# Tuning a nanobody against Rotaria glutaredoxin-2

The starting design is a 125-residue nanobody with no reliably predicted position on its target, mitochondrial glutaredoxin-2 from Rotaria. All structures and binding outcomes here are computed, and none comes from an experiment.

Target sequence: MNAINFQISNNDKRTLINATIIIFRNVFRRITLSANVASSISSNDVLVDKVQQLINNHKVIIFSKTFCPYCIKAKEILGRYKLHDYKIVELDEIPNGNEYQNILEKIIDAKTVPRIFIDGKCIGGCDDTLILHRNGDLEKILKQINTI

Starting nanobody: QVQLVESGGGSVQAGGSLRLSCAASGKTLNIQLMGWFRQAPGKEREGVAALRVLGGSTYYADSVKGRFTVSLDNAKNTVYLQMNSLKPEDTALYYCAAARENSLDALDPSNYDYWGQGTQVTVSA

The predicted pose of the binder on its target:
């Protein structure tokens, strides 16, 4: 729980004093409402951190849906490499998968699956992965980061 | 949104060298290609050099192979074009460009989403 760290000006203190009785009654109501808003904001901040940690803490990570043909193809391409440190996140198998996609859209301006990251950098989706595979760039990248 | 700012253009004598820089800012994590394009007066914009951000593969127009080198500094989000042995035919407005998706033809300007304002290169005989 974050400590309240803000400075109150002298003008705010007088306003606060006049509203203190009302604000104390409304602070308990606002604490209840602010707990819901703070819980929602705190839950969103926790999820943003979790998504960022997943991206940064795995050498290869794919955000995927089990039924998506492009996701299946991307995993098949990646599976041709004997990857060390490879994470698959099946968004249709977690309860907040849509929130993961919304966070990805905010971070990299893309919310479609598959979404692949190597060494914390987005390589794109299925077609991007295939191009890198065909060009030999995918193997080169994976060797450079010692995941194959 | 990505912003691209070119610098390093100028005037040189034939045989001289210039180094162009392109600083990228904004939502750059999903950029797959960075490229240099040029447009001489009365001509269509043409690809000069490009690289894939991941893997570092580079592509050059035949007219510049062996003279120009494209490179990327990931820490600075900056792509460079080292231009050596410059010819009067290299005189053009040079543009930096970035793409959110890979493509098979990295020198095709239609595959690029974001464009800088350009920096002039003039090569005197």
């Amino acid at each position: 729980m974050n400590a309240i760290n803000f400075q109150i000006s002298n003008n705010d203190k007088r306003t606060l004093i006049n509203a203190t009785i009302i604000i104390f009654r409304n602070v308990f109501r606002r604490i209840t409402l602010s707990a819901n808003v703070a819980s929602s904001i705190s839950s969103n901040d926790v999820l943003v951190d979790k998504v960022q940690q997943l991206i940064n803490n795995h050498k290869v990570i794919i955000f995927s849906k089990t039924f998506c043909p492009y996701c299946i193809k991307a995993k098949e391409i990646l599976g041709r490499y004997k990857l060390h440190d490879y994470k698959i996140v099946e968004l249709d198998e977690i309860p907040n998968g849509n929130e993961y996609q919304n966070i990805l859209e905010k971070i990299i301006d893309a919310k479609t699956v598959p979404r692949i990251f190597i060494d914390g950098k987005c390589i794109g989706g299925c077609d991007d992965t295939l191009i890198l595979h065909r060009n030999g760039d995918l193997e080169k990248i994976l060797k450079q980061i010692n995941t194959i | 949104q990505v912003q691209l700012v070119e610098s390093g253009g100028g005037s040189v004598q034939a045989g001289g060298s210039l180094r162009l820089s392109c600083a990228a800012s904004g939502k750059t994590l999903n950029i797959q290609l960075m490229g240099w394009f040029r447009q001489a007066p009365g001509k269509e914009r043409e690809g000069v050099a490009a690289l894939r951000v991941l893997g570092g593969s580079t592509y050059y127009a035949d007219s510049v192979k062996g003279r120009f080198t494209v490179s990327l500094d990931n820490a600075k989000n900056t792509v460079y074009l080292q231009m050596n042995s410059l010819k009067p035919e290299d005189t053009a407005l040079y543009y930096c460009a970035a793409a959110r998706e890979n493509s098979l033809d990295a020198l095709d300007p239609s595959n690029y989403d974001y464009w800088g304002q350009g920096t002039q290169v003039t090569v005197s005989a």

Residues are numbered sequentially along each chain, not by an antibody scheme.

## Trial 1

The first mutation puts isoleucine in place of Leu54, in the binder's CDR2 loop. Without a settled pose, the leucine has no assignable contacts. The change is predicted to stabilize the complex greatly, and it is kept.

Ile54 rests against target Lys121, Ile123, Leu132 and Ile141. Leucine and isoleucine are isomers, so shape is the likely explanation: branching nearer the backbone may suit this largely hydrophobic patch.

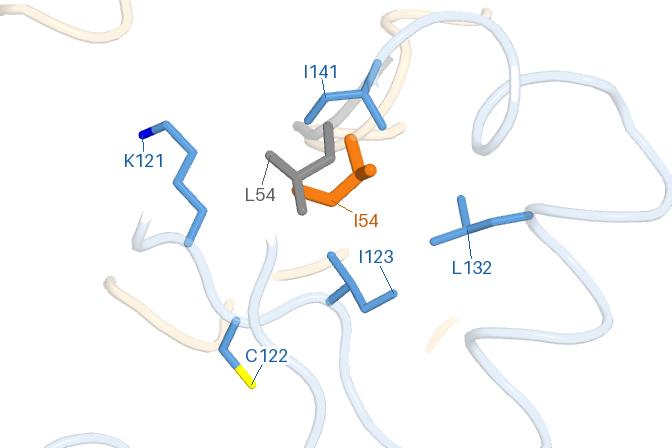
Isoleucine (orange) in place of Leu54 (gray), with target Lys121, Cys122, Ile123, Leu132 and Ile141 in blue. Dashes in these pictures mark polar contacts in a single prediction; the description keeps to bonds found in a majority of the models.

## Trial 2

Alanine goes in place of CDR2's Gly55, which only grazes target Asp137 and Lys140. Against the best design so far, predicted binding is better, and the alanine is carried forward.

The pose shifts. Ala55 contacts target Asp137 and Ile141, and its backbone hydrogen-bonds to Lys140. Binder Leu104 gains contact with target Ile131, while Ile54 leaves target Leu132. The added methyl group probably fills a small gap.

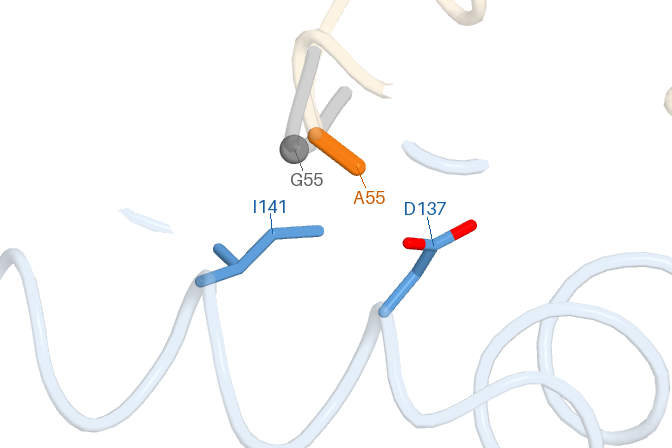
Alanine in place of Gly55 beside target Asp137 and Ile141, with the old binder laid onto the new pose.

## Trial 3

Histidine goes in place of CDR3's Asn102, which touches target Ile131 and hydrogen-bonds to Asp128 through both backbone and side chain. Modelling suggests that recognition is little affected, and asparagine stays.

In a shifted pose, His102 keeps the backbone bond and lies against target Asp128, Ile131 and Leu132. Broader packing may offset the lost side-chain bond.

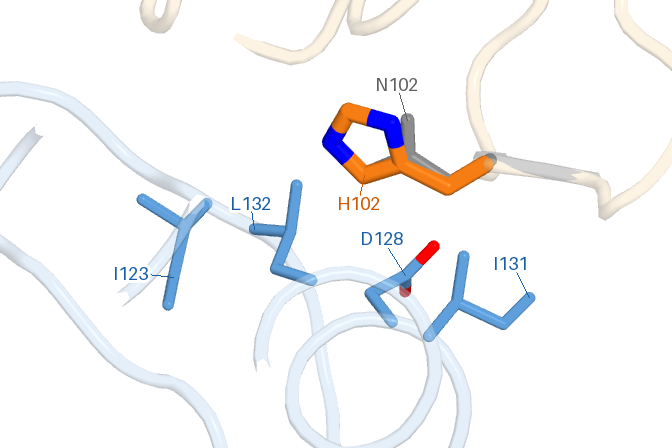
Histidine in place of Asn102, with target Ile123, Asp128, Ile131 and Leu132.

## Trial 4

Threonine goes in place of CDR1's Leu29, which leans on target Ile108. The variant shows a loss in predicted affinity and is dropped.

Thr29 trades that contact for a hydrogen bond to the backbone of target Ile107. Its shorter side chain may lack the reach to cover Ile108.

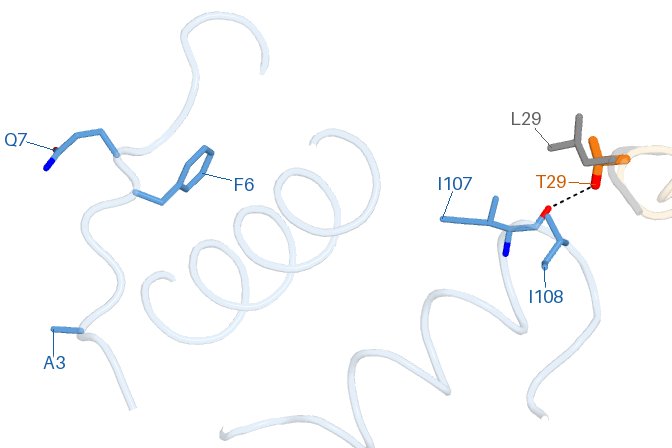
Threonine in place of Leu29, with target Phe6, Ile107 and Ile108.

## Trial 5

This trial combines valine in place of Thr28 (CDR1), glutamine in place of Ser57 and phenylalanine in place of Tyr59 (CDR2), and arginine in place of Glu101 (CDR3). Thr28 contacts target Phe6, and Ser57 hydrogen-bonds to target Asp137. Tyr59 skims target Asn135 and Asp137, as Glu101 does Asp128. The computed outcome is a much less stable complex, and the set is discarded.

The pose moves, and the new residues make faint contact at most. Binder Lys27 and Tyr114 gain contacts with target Lys106 and Asp109, respectively. However, target Asp137 loses its bond to position 57 and its salt bridge to binder Arg52, while Ala55 lets go of target Lys140 and Ile141. A loosened CDR2 is a plausible cause, though no single mutation can be blamed.

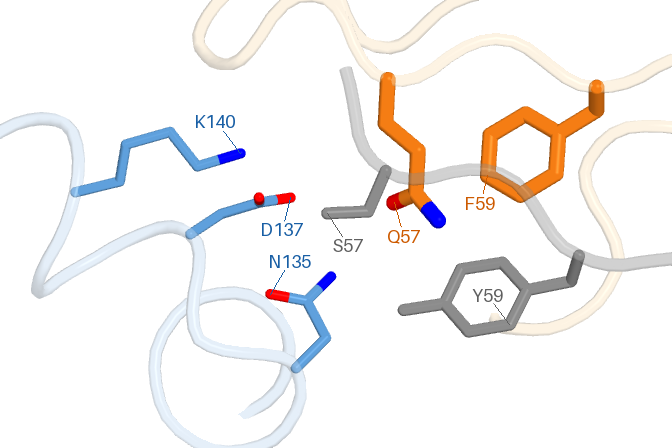
Glutamine in place of Ser57 and phenylalanine in place of Tyr59, with target Asn135, Asp137 and Lys140.

## Trial 6

Aspartate goes in place of CDR3's Leu104, which sits against target Ile131. Modelled binding is judged better than that of the best design so far, and the mutation is kept.

Asp104 forms a salt bridge with target Arg134. Pairing these charges appears to be worth more than the leucine's hydrophobic contact.

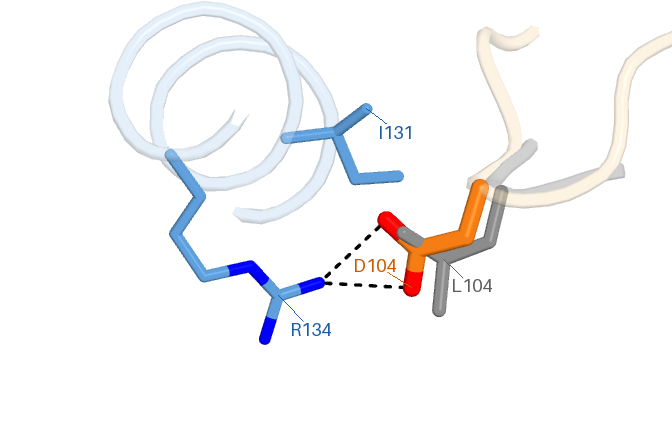
Aspartate in place of Leu104, with target Ile131 and Arg134.

## Trial 7

Aspartate goes in place of CDR1's Asn30, which touches target Ile108 and hydrogen-bonds to its backbone. The model suggests that this hinders recognition, so asparagine remains.

Asp30 contacts target Ile108 and Cys122 but loses the hydrogen bond, probably because a carboxylate cannot donate one. A new salt bridge between binder Lys27 and target Asp109 apparently does not compensate.

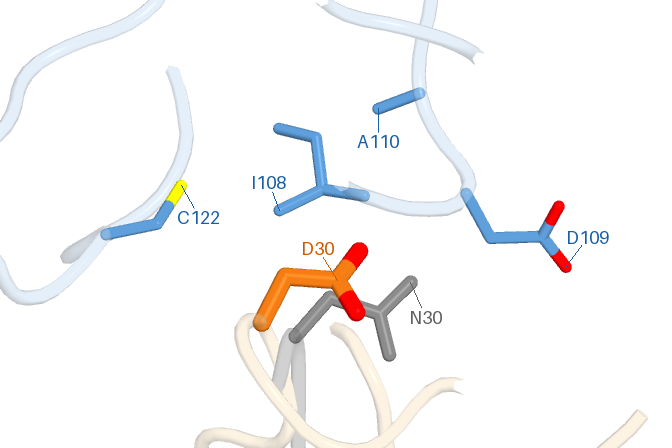
Aspartate in place of Asn30, with target Ile108, Asp109, Ala110 and Cys122.

## Trial 8

Valine goes in place of Ala55 in CDR2, while CDR3 takes proline in place of Glu101, leucine in place of Asn102 and asparagine in place of Asp104. Ala55 meets target Asp137, Lys140 and Ile141. Glu101 brushes target Asp128, Asn102 bonds to it, and Asp104 pairs with target Arg134. Predicted affinity falls sharply, and the variant is set aside.

No dependable pose emerges, so contacts cannot explain the loss. Removing polar partners or constraining CDR3 with proline could contribute.

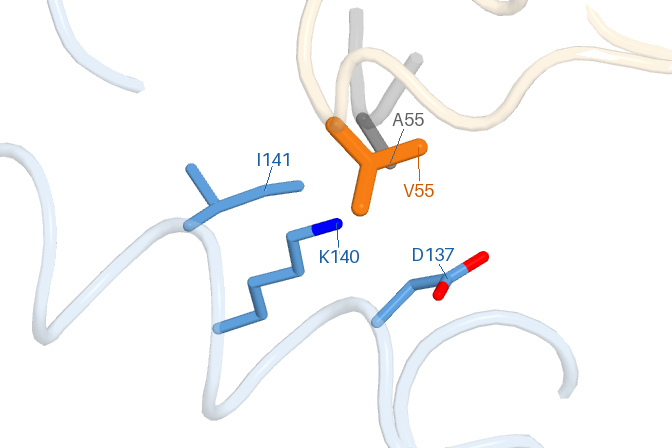
Valine in place of Ala55, with target Asp137, Lys140 and Ile141.

## Trial 9

Glutamine goes in place of CDR1's Leu29, now only lightly touching target Ile107, Ile108 and Cys122. The computed stability of the complex is essentially unchanged, and leucine stays.

Gln29 lies against target Ile108, and binder Lys27 gains a hydrogen bond to the backbone of target Lys106. Taken with the threonine result, this suggests that length matters more here than hydrophobicity.

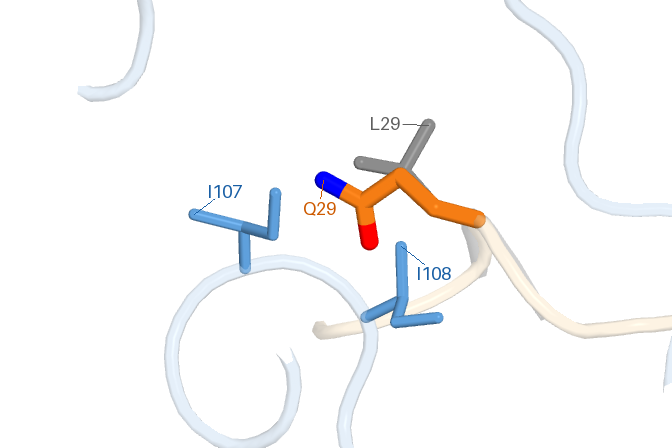
Glutamine in place of Leu29, with target Ile107 and Ile108.

## Trial 10

Lysine goes in place of Asn30, the CDR1 residue bonded to the backbone of target Ile108. Compared with the best design so far, predicted binding is far worse, and the mutation is dropped.

Lys30 loses that bond and touches target Ala110, with its charge near target Arg115. Binder Lys27 also loses contact with target Asp109. Repulsion between positive charges may explain why lysine costs more than aspartate.

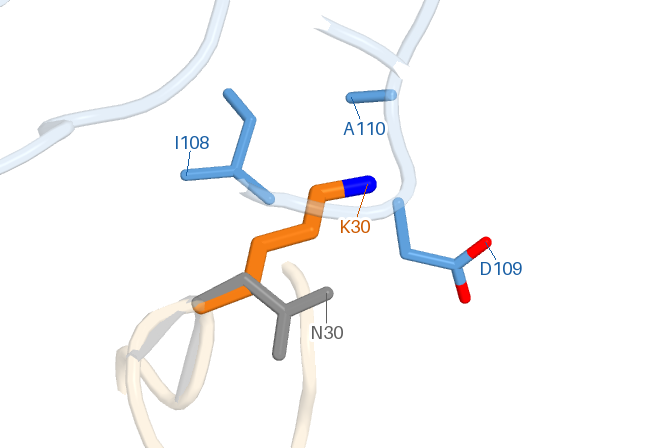
Lysine in place of Asn30 near target Ile108, Asp109 and Ala110, with the old binder laid onto the new pose.

## Trial 11

CDR1 takes threonine in place of Leu29 and arginine in place of Asn30, both beside target Ile108. CDR2 takes arginine in place of Ile54 and isoleucine in place of Ala55, both touching target Ile141. Modelling suggests that the combination severely hinders recognition, and it is not kept.

The binder can no longer be placed with confidence. Thr29 is already unfavorable alone, and Arg54 would bring charge to a hydrophobic patch, but the effects cannot be separated.

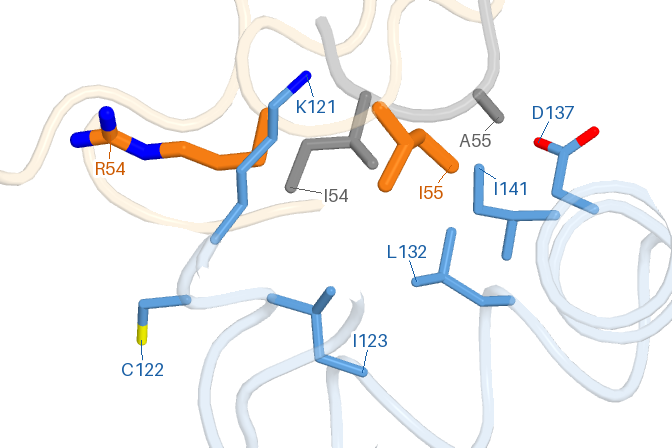
Arginine in place of Ile54 and isoleucine in place of Ala55, with target Lys121, Ile123, Leu132, Asp137 and Ile141.

## Trial 12

Tyrosines go in place of CDR2's Arg52 and Ile54, and glutamates in place of Ala55 and CDR3's Asp104. Arg52 and Asp104 form salt bridges with target Asp137 and Arg134, respectively, while Ile54 and Ala55 share target Ile141. The variant shows a large loss in computed affinity and is discarded.

Its pose is uncertain. Crowding may contribute, as may removing a positive charge and adding a negative one near target Asp137.

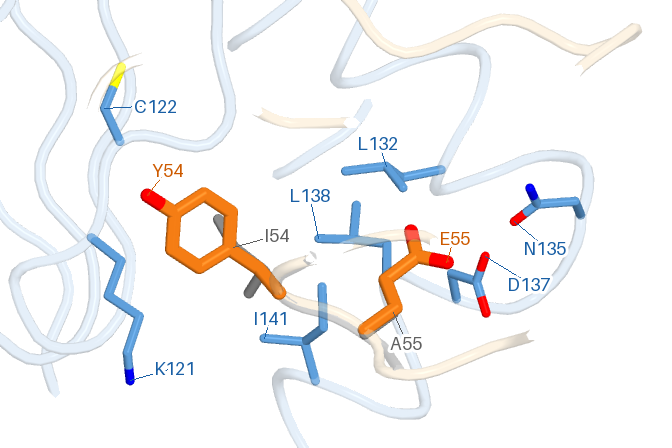
Tyrosine in place of Ile54 and glutamate in place of Ala55, laid onto the earlier pose near target Lys121, Leu132, Asp137 and Ile141.

## Trial 13

Tryptophan goes in place of CDR3's Asn102, which bonds to target Asp128 and touches Ile131 and Leu132. The mutation is predicted to destabilize the complex greatly, and it is rejected.

No trustworthy pose remains. Since histidine is tolerated here, the larger indole ring probably exceeds the available space.

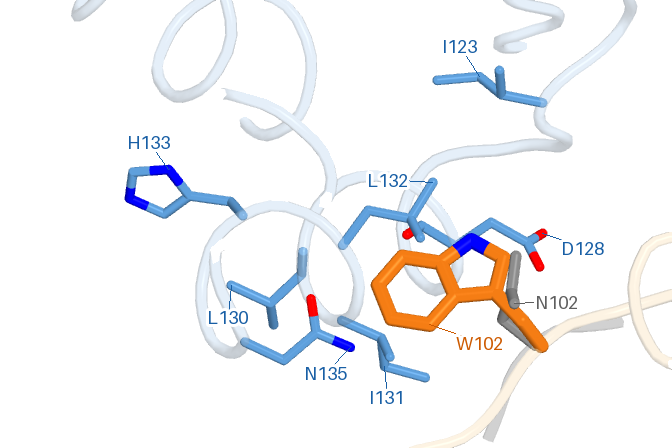
Tryptophan in place of Asn102, laid onto the earlier pose near target Ile123, Asp128, Ile131 and Leu132.

## Trial 14

CDR2 takes tyrosines in place of Arg52 and Ala55, leucine in place of Ile54, and valine in place of Tyr59. Arg52, Ala55 and, faintly, Tyr59 meet target Asp137, while Ile54 covers target Lys121, Ile123 and Ile141. Modelled binding is judged far worse than that of the best design so far, which stands.

The variant has no clear placement. It reverses the first trial's mutation, removes a salt bridge and enlarges position 55, any of which might matter.

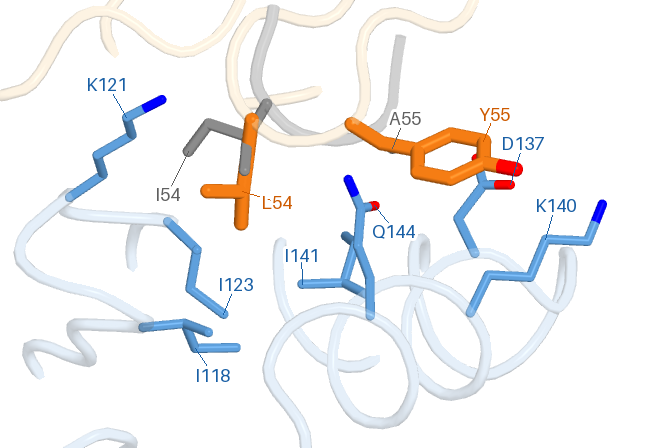
Leucine in place of Ile54 and tyrosine in place of Ala55, with target Lys121, Ile123, Asp137, Lys140 and Ile141.

## Trial 15

CDR1 takes glutamine in place of Leu29, and CDR3 takes arginine in place of Glu101, histidine in place of Asn102 and lysine in place of Asp113. Leu29 grazes the target around Ile108, Glu101 brushes target Asp128, Asn102 bonds to it, and Asp113 has no lasting contact. The model suggests that the set enhances recognition, and it is kept.

His102 retains the backbone bond to target Asp128 and the packing with Asp128, Ile131 and Leu132. Gln29 and Arg101 touch only lightly, and Lys113 finds no steady partner. Binder Lys27 gains a bond to the backbone of target Lys106, and Asn30 gains contact with target Cys122. The benefit may therefore be indirect, and no one mutation can be credited.

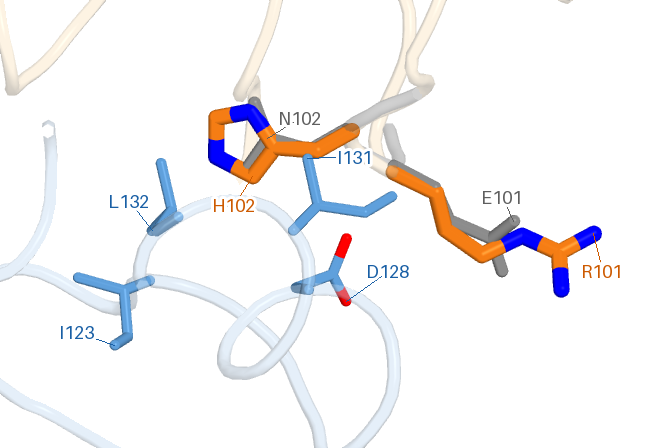
Histidine in place of Asn102 and arginine in place of Glu101, with target Ile123, Asp128, Ile131 and Leu132.

## What the target wants

The best design overall comes from trial 15 and carries Gln29, Ile54, Ala55, Arg101, His102, Asp104 and Lys113. Its interface is confidently modelled, and its predicted binding is far better than the starting design's.

Final nanobody: QVQLVESGGGSVQAGGSLRLSCAASGKTQNIQLMGWFRQAPGKEREGVAALRVIAGSTYYADSVKGRFTVSLDNAKNTVYLQMNSLKPEDTALYYCAAARRHSDDALDPSNYKYWGQGTQVTVSA

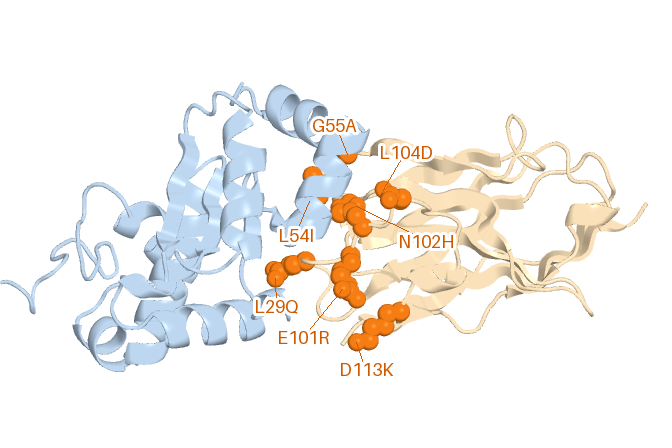
The final complex, with the target pale blue, the binder pale orange and side chains that differ from the start as orange spheres.

The predictions favor compact hydrophobic packing from CDR2: isoleucine at binder position 54 against target Ile123 and Ile141, with alanine at 55. Complementary charges surround it, as binder Arg52, Arg100 and Asp104 pair with target Asp137, Asp109 and Arg134, respectively. Binder Ser57 hydrogen-bonds to target Asp137, and Lys27 and Gln32 bond to the target backbone at Lys106 and Cys122.

Elsewhere in the binder, the predictions favor histidine or asparagine at 102, leucine or glutamine at 29, and neutral asparagine at 30, whose final contacts are packing against target Ile108 and Cys122. They disfavor either charge at 30, threonine at 29, tryptophan at 102, and combinations that replace several of the CDR2 contact residues at once.